Engineer: The target is a carrier domain-containing protein from Actinokineospora: MSGVPGGARTIEAVTRFVLERFLPDVPADELDPDLDLVAAGVLDSLGVLRLLTWLQDTYDVPAHEVDLVELRSVRAVARLAETPVRAG

The starting nanobody, numbered sequentially, is: QVQLVESGGGLVQAEGSLRLSCLVSGDTISNKVMGWYRQAPGKQREFVARIIGEGKISYADSVRGRFTISKDNSKKTLYLQMGSLQPEDTAVYYCRLYRGSPYWGQGTQVTVSS

In silico complex, binder last:
């Protein structure tokens, strides 16, 4: 939570996930964190599901509580990932 | 169904110019991730130029300053203006669209003679 430097590190992690799975051979500095990945066609419905699974596994985001509108850009996903999830 | 059709290739002398076009059918190209790649005989397909959304443009170092990528959203067409062509630019040029998985056109041959 507070031990990770601000949104920049989370944006970097989300960017890496998106590039590795949906935008192969695109360098990280080319992906605007505000690009609408669904409108761009980068994320289809399967892609959104893969992203949800990754968020649940990596950041303990409870998938059933995610508003799917939050899964459209790297910045929006990073904000969701930075939302505190209480241990126990 | 989405299809990409490249055109504009041909034979040109060194220092010449060509303009490639890539017509997309079955989808819009506004806000999309698209690019040009090329493959010379015996080599791997390599990146040439990319446009992401409506503003981020990138070039391979070997073509920077000589090639210009652009698009016309209303015509659903991606362009590559190639100037100062050299024999090493000889390749099949491919249009690419990222849409779930990458789509490729069939390619257009560019041959630069010395």
């Amino acid at each position: 939570m507070s031990g990770v430097p601000g949104g920049a590190r989370t944006i970097e992690a989300v960017t890496r996930f998106v590039l590795e799975r949906f935008l192969p051979d695109v360098p990280a500095d080319e992906l605007d964190p505000d690009l609408d990945l669904v409108a761009a066609g980068v994320l289809d419905s399967l892609g959104v599901l893969r992203l949800l699974t990754w968020l649940q596994d990596t950041y303990d985001v409870p998938a059933h509580e995610v508003d799917l509108v939050e899964l459209r850009s790297v910045r929006a996903v990073a904000r969701l990932a930075e939302t505190p999830v209480r241990a126990g | 169904q989405v299809q990409l059709v490249e055109s504009g290739g041909g034979l040109v002398q060194a220092e010449g110019s060509l303009r490639l076009s890539c017509l997309v059918s079955g989808d819009t190209i506004s806000n999309k991730v698209m690019g040009w790649y090329r493959q010379a005989p015996g080599k791997q397909r390599e990146f040439v130029a990319r446009i992401i959304g409506e503003g981020k443009i990138s070039y391979a170092d070997s073509v920077r300053g000589r090639f210009t990528i652009s698009k016309d959203n209303s015509k659903k067409t991606l362009y590559l203006q190639m100037g100062s062509l050299q024999p090493e630019d000889t390749a099949v040029y491919y249009c690419r669209l990222y849409r779930g998985s990458p789509y490729w056109g069939q390619g257009t041959q560019v041959t630069v003679s010395s």

Analyst: All structures and effects on binding here are a model's predictions, presumably reasonable but not measured.

Engineer: What does Y98W do? This CDR3 tyrosine rests against target L23 and V26 and hydrogen-bonds to D25.

Analyst: The variant outperforms the starting design in silico and is carried forward. Tryptophan keeps target L23 and V26, adding packing and a hydrogen bond to P24, the latter at its backbone. Position 98 and binder Y37 both lose their bonds to target D25, but the larger ring probably compensates by covering more nonpolar surface.

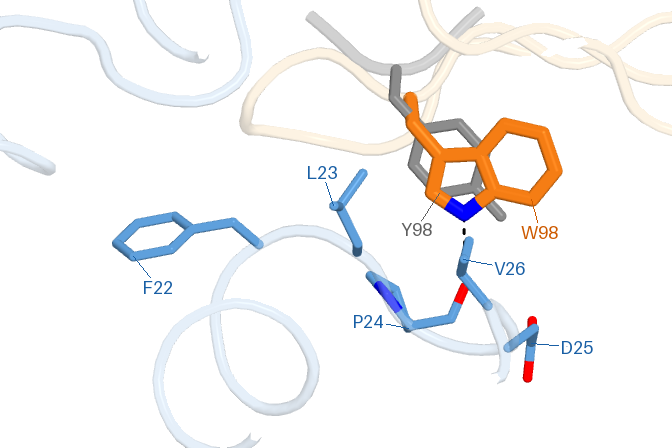
Y98W, with the old side chain gray, the new one orange, and target F22 through V26 blue. In every panel, a dashed line is a polar contact in that particular model; only those that persist from model to model count as bonds in the text.

Engineer: And I52N, in CDR2, where isoleucine lies against target E30 and L35?

Analyst: It falls far below the best design so far in silico. No reliable pose emerges, so the cause is uncertain, though losing nonpolar packing is plausible.

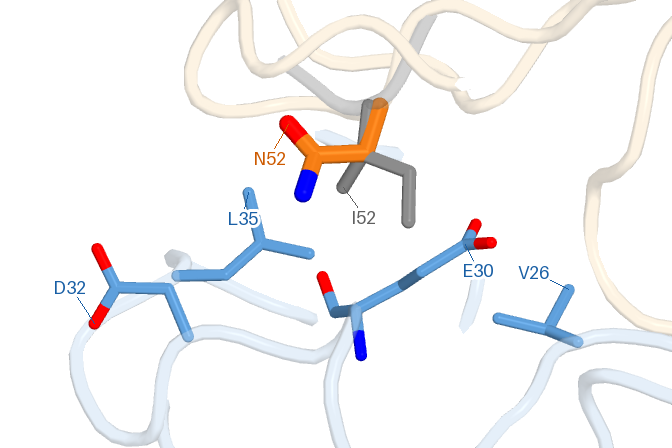
I52N laid onto the earlier pose, with target V26, E30, D32 and L35.

Engineer: G55 in CDR2 has no consistent target contact. What about G55N?

Analyst: It outperforms in silico and is kept. Asparagine finds no stable partner either, although binder K32 gains packing against target G41. The contacts don't clearly explain the gain.

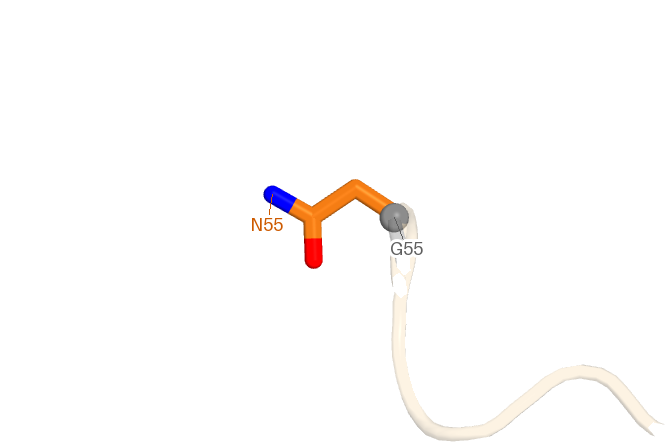
G55N, with no target residue close enough to draw.

Engineer: How does R96Y fare? That CDR3 arginine forms a salt bridge with target D25.

Analyst: In silico, it underperforms badly. Tyrosine makes no lasting contact, binder W98 loses target V26 and its bond to P24, and binder K32 loses target G41. The charge pair may anchor the surrounding interface.

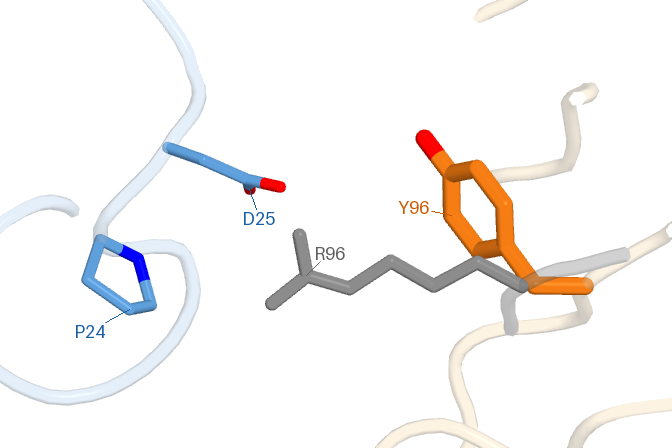
R96Y with target P24 and D25.

Engineer: What about K56R, where the CDR2 lysine leans on target E30?

Analyst: The two are about level in silico, so lysine stays. Arginine makes the same contact, as one might expect of another long, positive side chain.

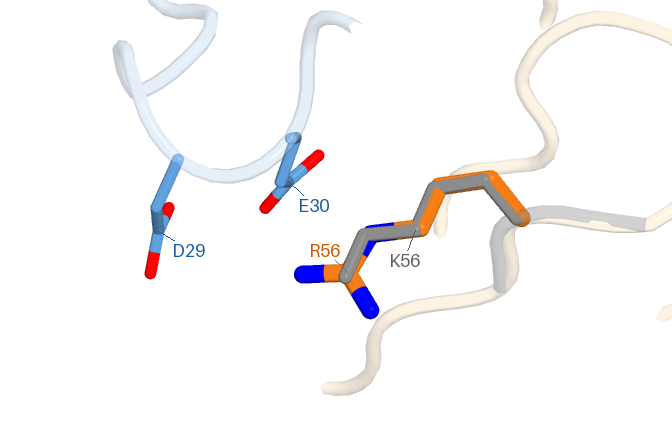
K56R with target D29 and E30.

Engineer: R50 in CDR2 contacts target V26 and forms a salt bridge with E30. What happens with R50A?

Analyst: This variant outperforms in silico and becomes the best design so far. Alanine only grazes target V26, and the pose shifts. Binder V33 gains a backbone-to-backbone hydrogen bond with target A40, while framework Y37 packs against and hydrogen-bonds to target D25. Binder K32, V33 and I52 lose their packing against target G41, L23 and E30, respectively. Removing the bulky arginine presumably lets the nanobody settle into a fit worth more than the salt bridge.

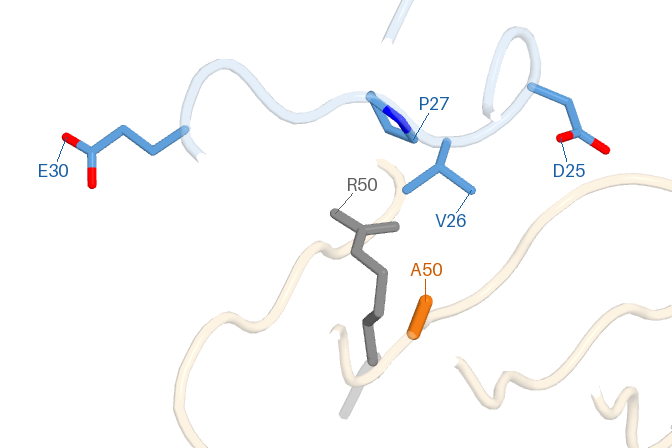
R50A with target D25, V26, P27 and E30.

Engineer: And N31D in CDR1, where asparagine just brushes target L35 and A40?

Analyst: It performs about the same in silico and isn't kept. Aspartate is equally peripheral, and a new hydrogen bond from binder N55 to target D32 brings no evident benefit.

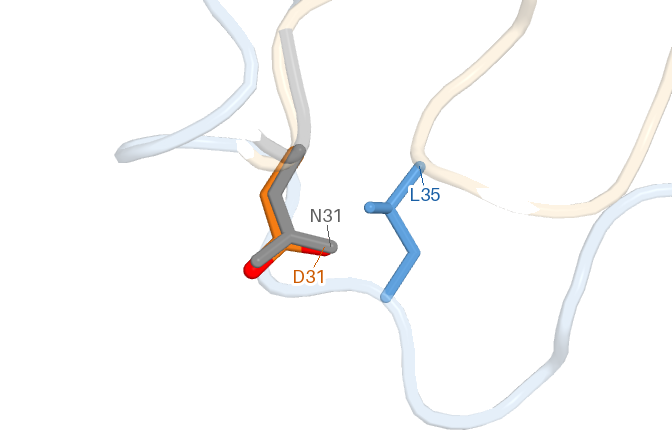
N31D with target L35.

Engineer: S58 in CDR2 hydrogen-bonds to the backbone of target P27. How does S58M do?

Analyst: It underperforms by a wide margin in silico. Methionine trades that bond for packing against target A28. Framework F47 loses target V26, and binder Y37 bonds to the backbone of target D25 instead of its side chain. A small hydroxyl seems to fit where a long nonpolar group disturbs its neighbours.

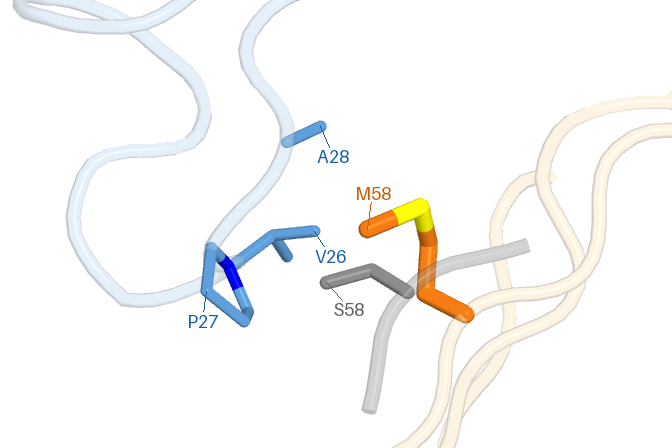
S58M with target V26, P27 and A28.

Engineer: What about N55L? The asparagine now sits at the edge of target D32.

Analyst: Little changes in silico, so asparagine remains. Leucine makes fuller contact with target D32, but a nonpolar group probably gains little beside a carboxylate.

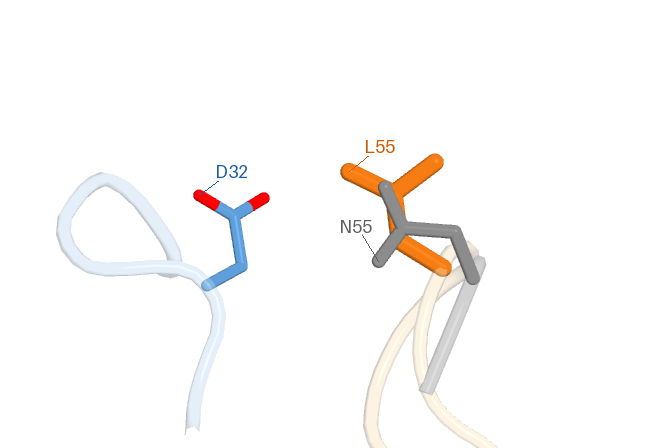
N55L with target D32.

Engineer: And Y59F, at a CDR2 tyrosine that skims target P27?

Analyst: It roughly ties the best design so far in silico and is set aside. Phenylalanine has the same faint contact, suggesting the hydroxyl contributes little.

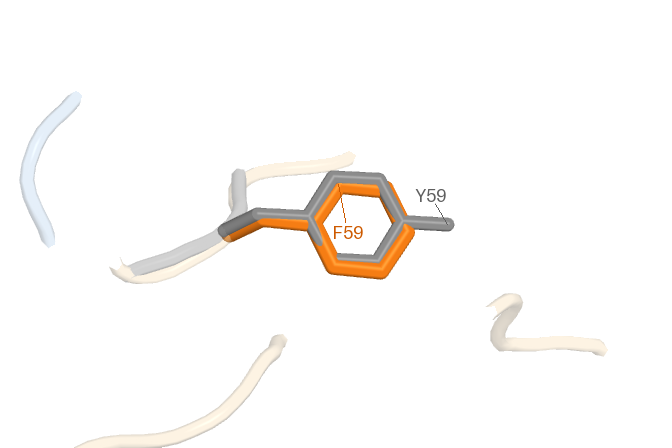
Y59F, with no target residue near enough to show.

Engineer: K32 in CDR1 rests on target A40, in a helix. What does K32S do?

Analyst: The substitution underperforms in silico. Serine hardly reaches A40, and the lost packing apparently outweighs a new hydrogen bond from binder R99 to that residue's backbone.

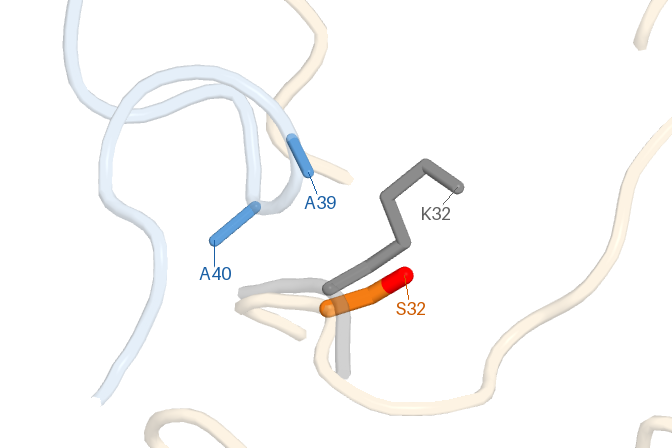
K32S with target A39 and A40.

Engineer: Binder K56 now forms a salt bridge with target E30 and lies against L31. What about K56S?

Analyst: In silico it comes out about even, and lysine is retained. Serine keeps only a glancing contact with target E30, so that salt bridge looks dispensable, perhaps because it is exposed to water.

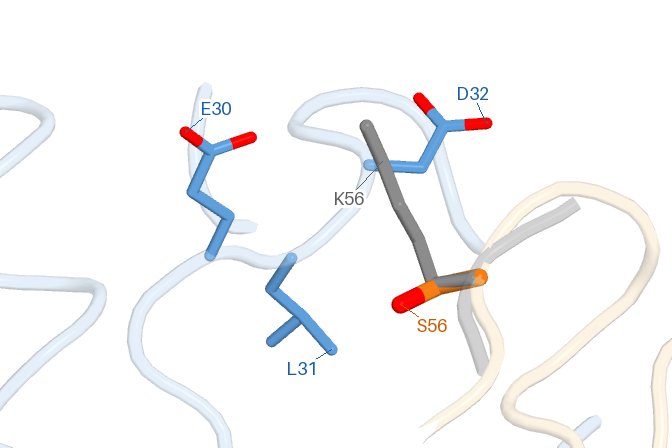
K56S with target E30, L31 and D32.

Engineer: How about R96I, replacing the arginine paired with target D25?

Analyst: It underperforms severely in silico, and its placement becomes uncertain. Isoleucine offers neither the charge nor the reach that the aspartate likely requires.

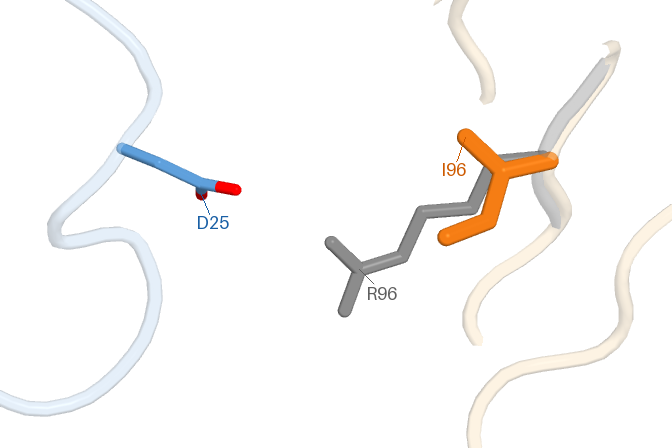
R96I laid onto the earlier pose, with target D25.

Engineer: And R99Q, where the CDR3 arginine only grazes target G41?

Analyst: There is no real difference in silico, so arginine stays. Glutamine touches G41 just as lightly, and the charge seems unimportant here.

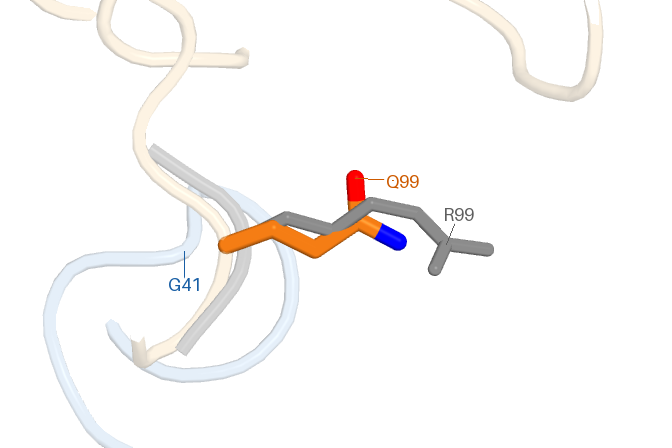
R99Q with target G41.

Engineer: G100 in CDR3 shares a backbone-to-backbone hydrogen bond with target G41. What comes of G100D?

Analyst: That variant underperforms in silico. The bond disappears, and aspartate lies just within reach of target D44. A side chain may hinder the close backbone approach, and the two acids may repel.

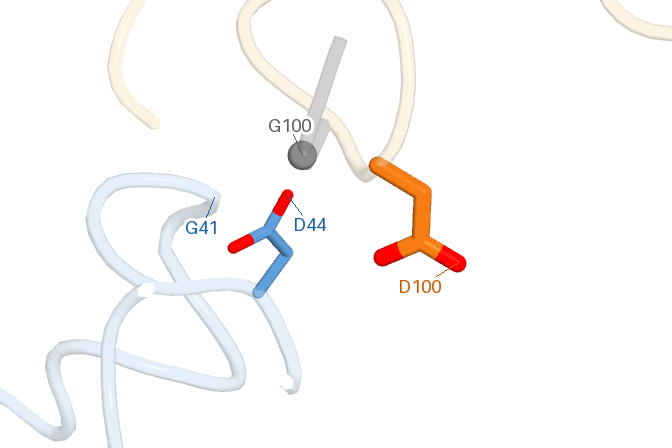
G100D with target G41 and D44.

Engineer: What about W98N, where tryptophan covers target L23 and V26?

Analyst: It trails the best design so far by a long way in silico. Asparagine contacts target G41 instead, probably being too small and polar for the hydrophobic patch that both aromatic residues reach.

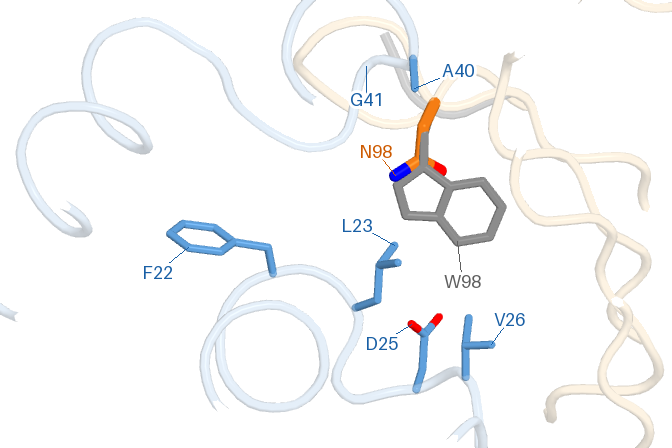
W98N with target F22, L23, D25, V26, A40 and G41.

Engineer: And R96S, putting serine in place of target D25's salt-bridge partner?

Analyst: In silico it underperforms heavily, with no dependable pose. Aromatic, branched and small polar replacements all fare poorly, which points to the lost charge pair.

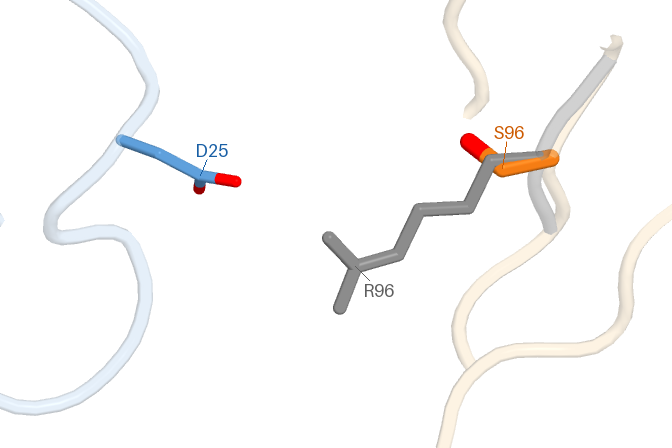
R96S laid onto the earlier pose, with target D25.

Engineer: How does K32L do, at the lysine resting on target A40?

Analyst: It greatly underperforms in silico. Leucine still sits against A40, so the contacts don't explain the drop. Lysine's length or charge may matter, since serine also lacks both.

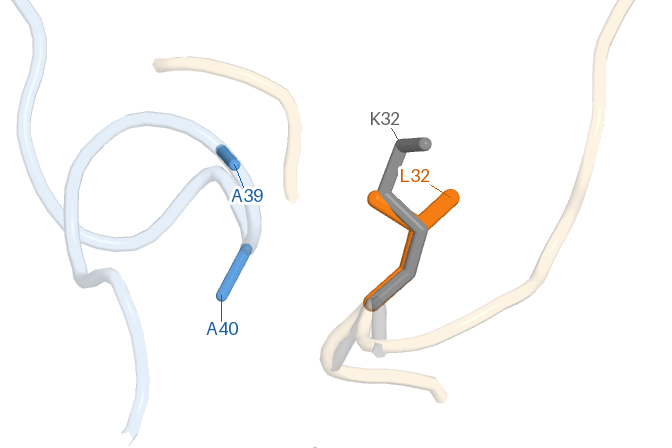
K32L with target A39 and A40.

Engineer: Which design is best overall?

Analyst: The one carrying Y98W, G55N and R50A, which far outperforms the start in silico and has a confidently predicted interface: QVQLVESGGGLVQAEGSLRLSCLVSGDTISNKVMGWYRQAPGKQREFVAAIIGENKISYADSVRGRFTISKDNSKKTLYLQMGSLQPEDTAVYYCRLWRGSPYWGQGTQVTVSS

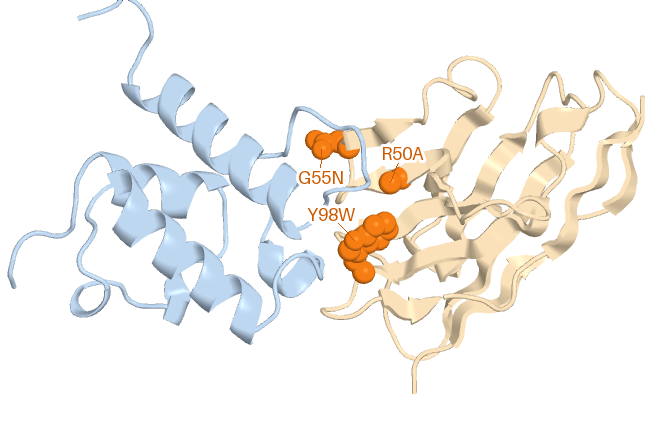
The final complex, with the target pale blue, the binder pale orange and the substituted side chains as orange spheres.

Engineer: What does this target want from a binder?

Analyst: The predictions favor a binder built around the target loop from L23 to L31: arginine at 96 to pair with target D25, and a large aromatic at 98, preferably tryptophan, over target L23 and V26. They also favor a small residue at 50, in a pose where binder Y37 bonds to target D25, binder F47 covers target V26 and P27, and the small, polar S58 bonds to the backbone of target P27. Nonpolar binder I52 meets target L31. Nearby, binder K32 rests on target A40, while the backbones of binder V33 and G100 bond to target A40 and G41.

The predictions argue against losing the charge at 96, asparagine at 52 or 98, bulk at 50 or 58, aspartate at 100, and serine or leucine at 32. Binder positions 31, 55, 56, 59 and 99 appear to tolerate the substitutions tried.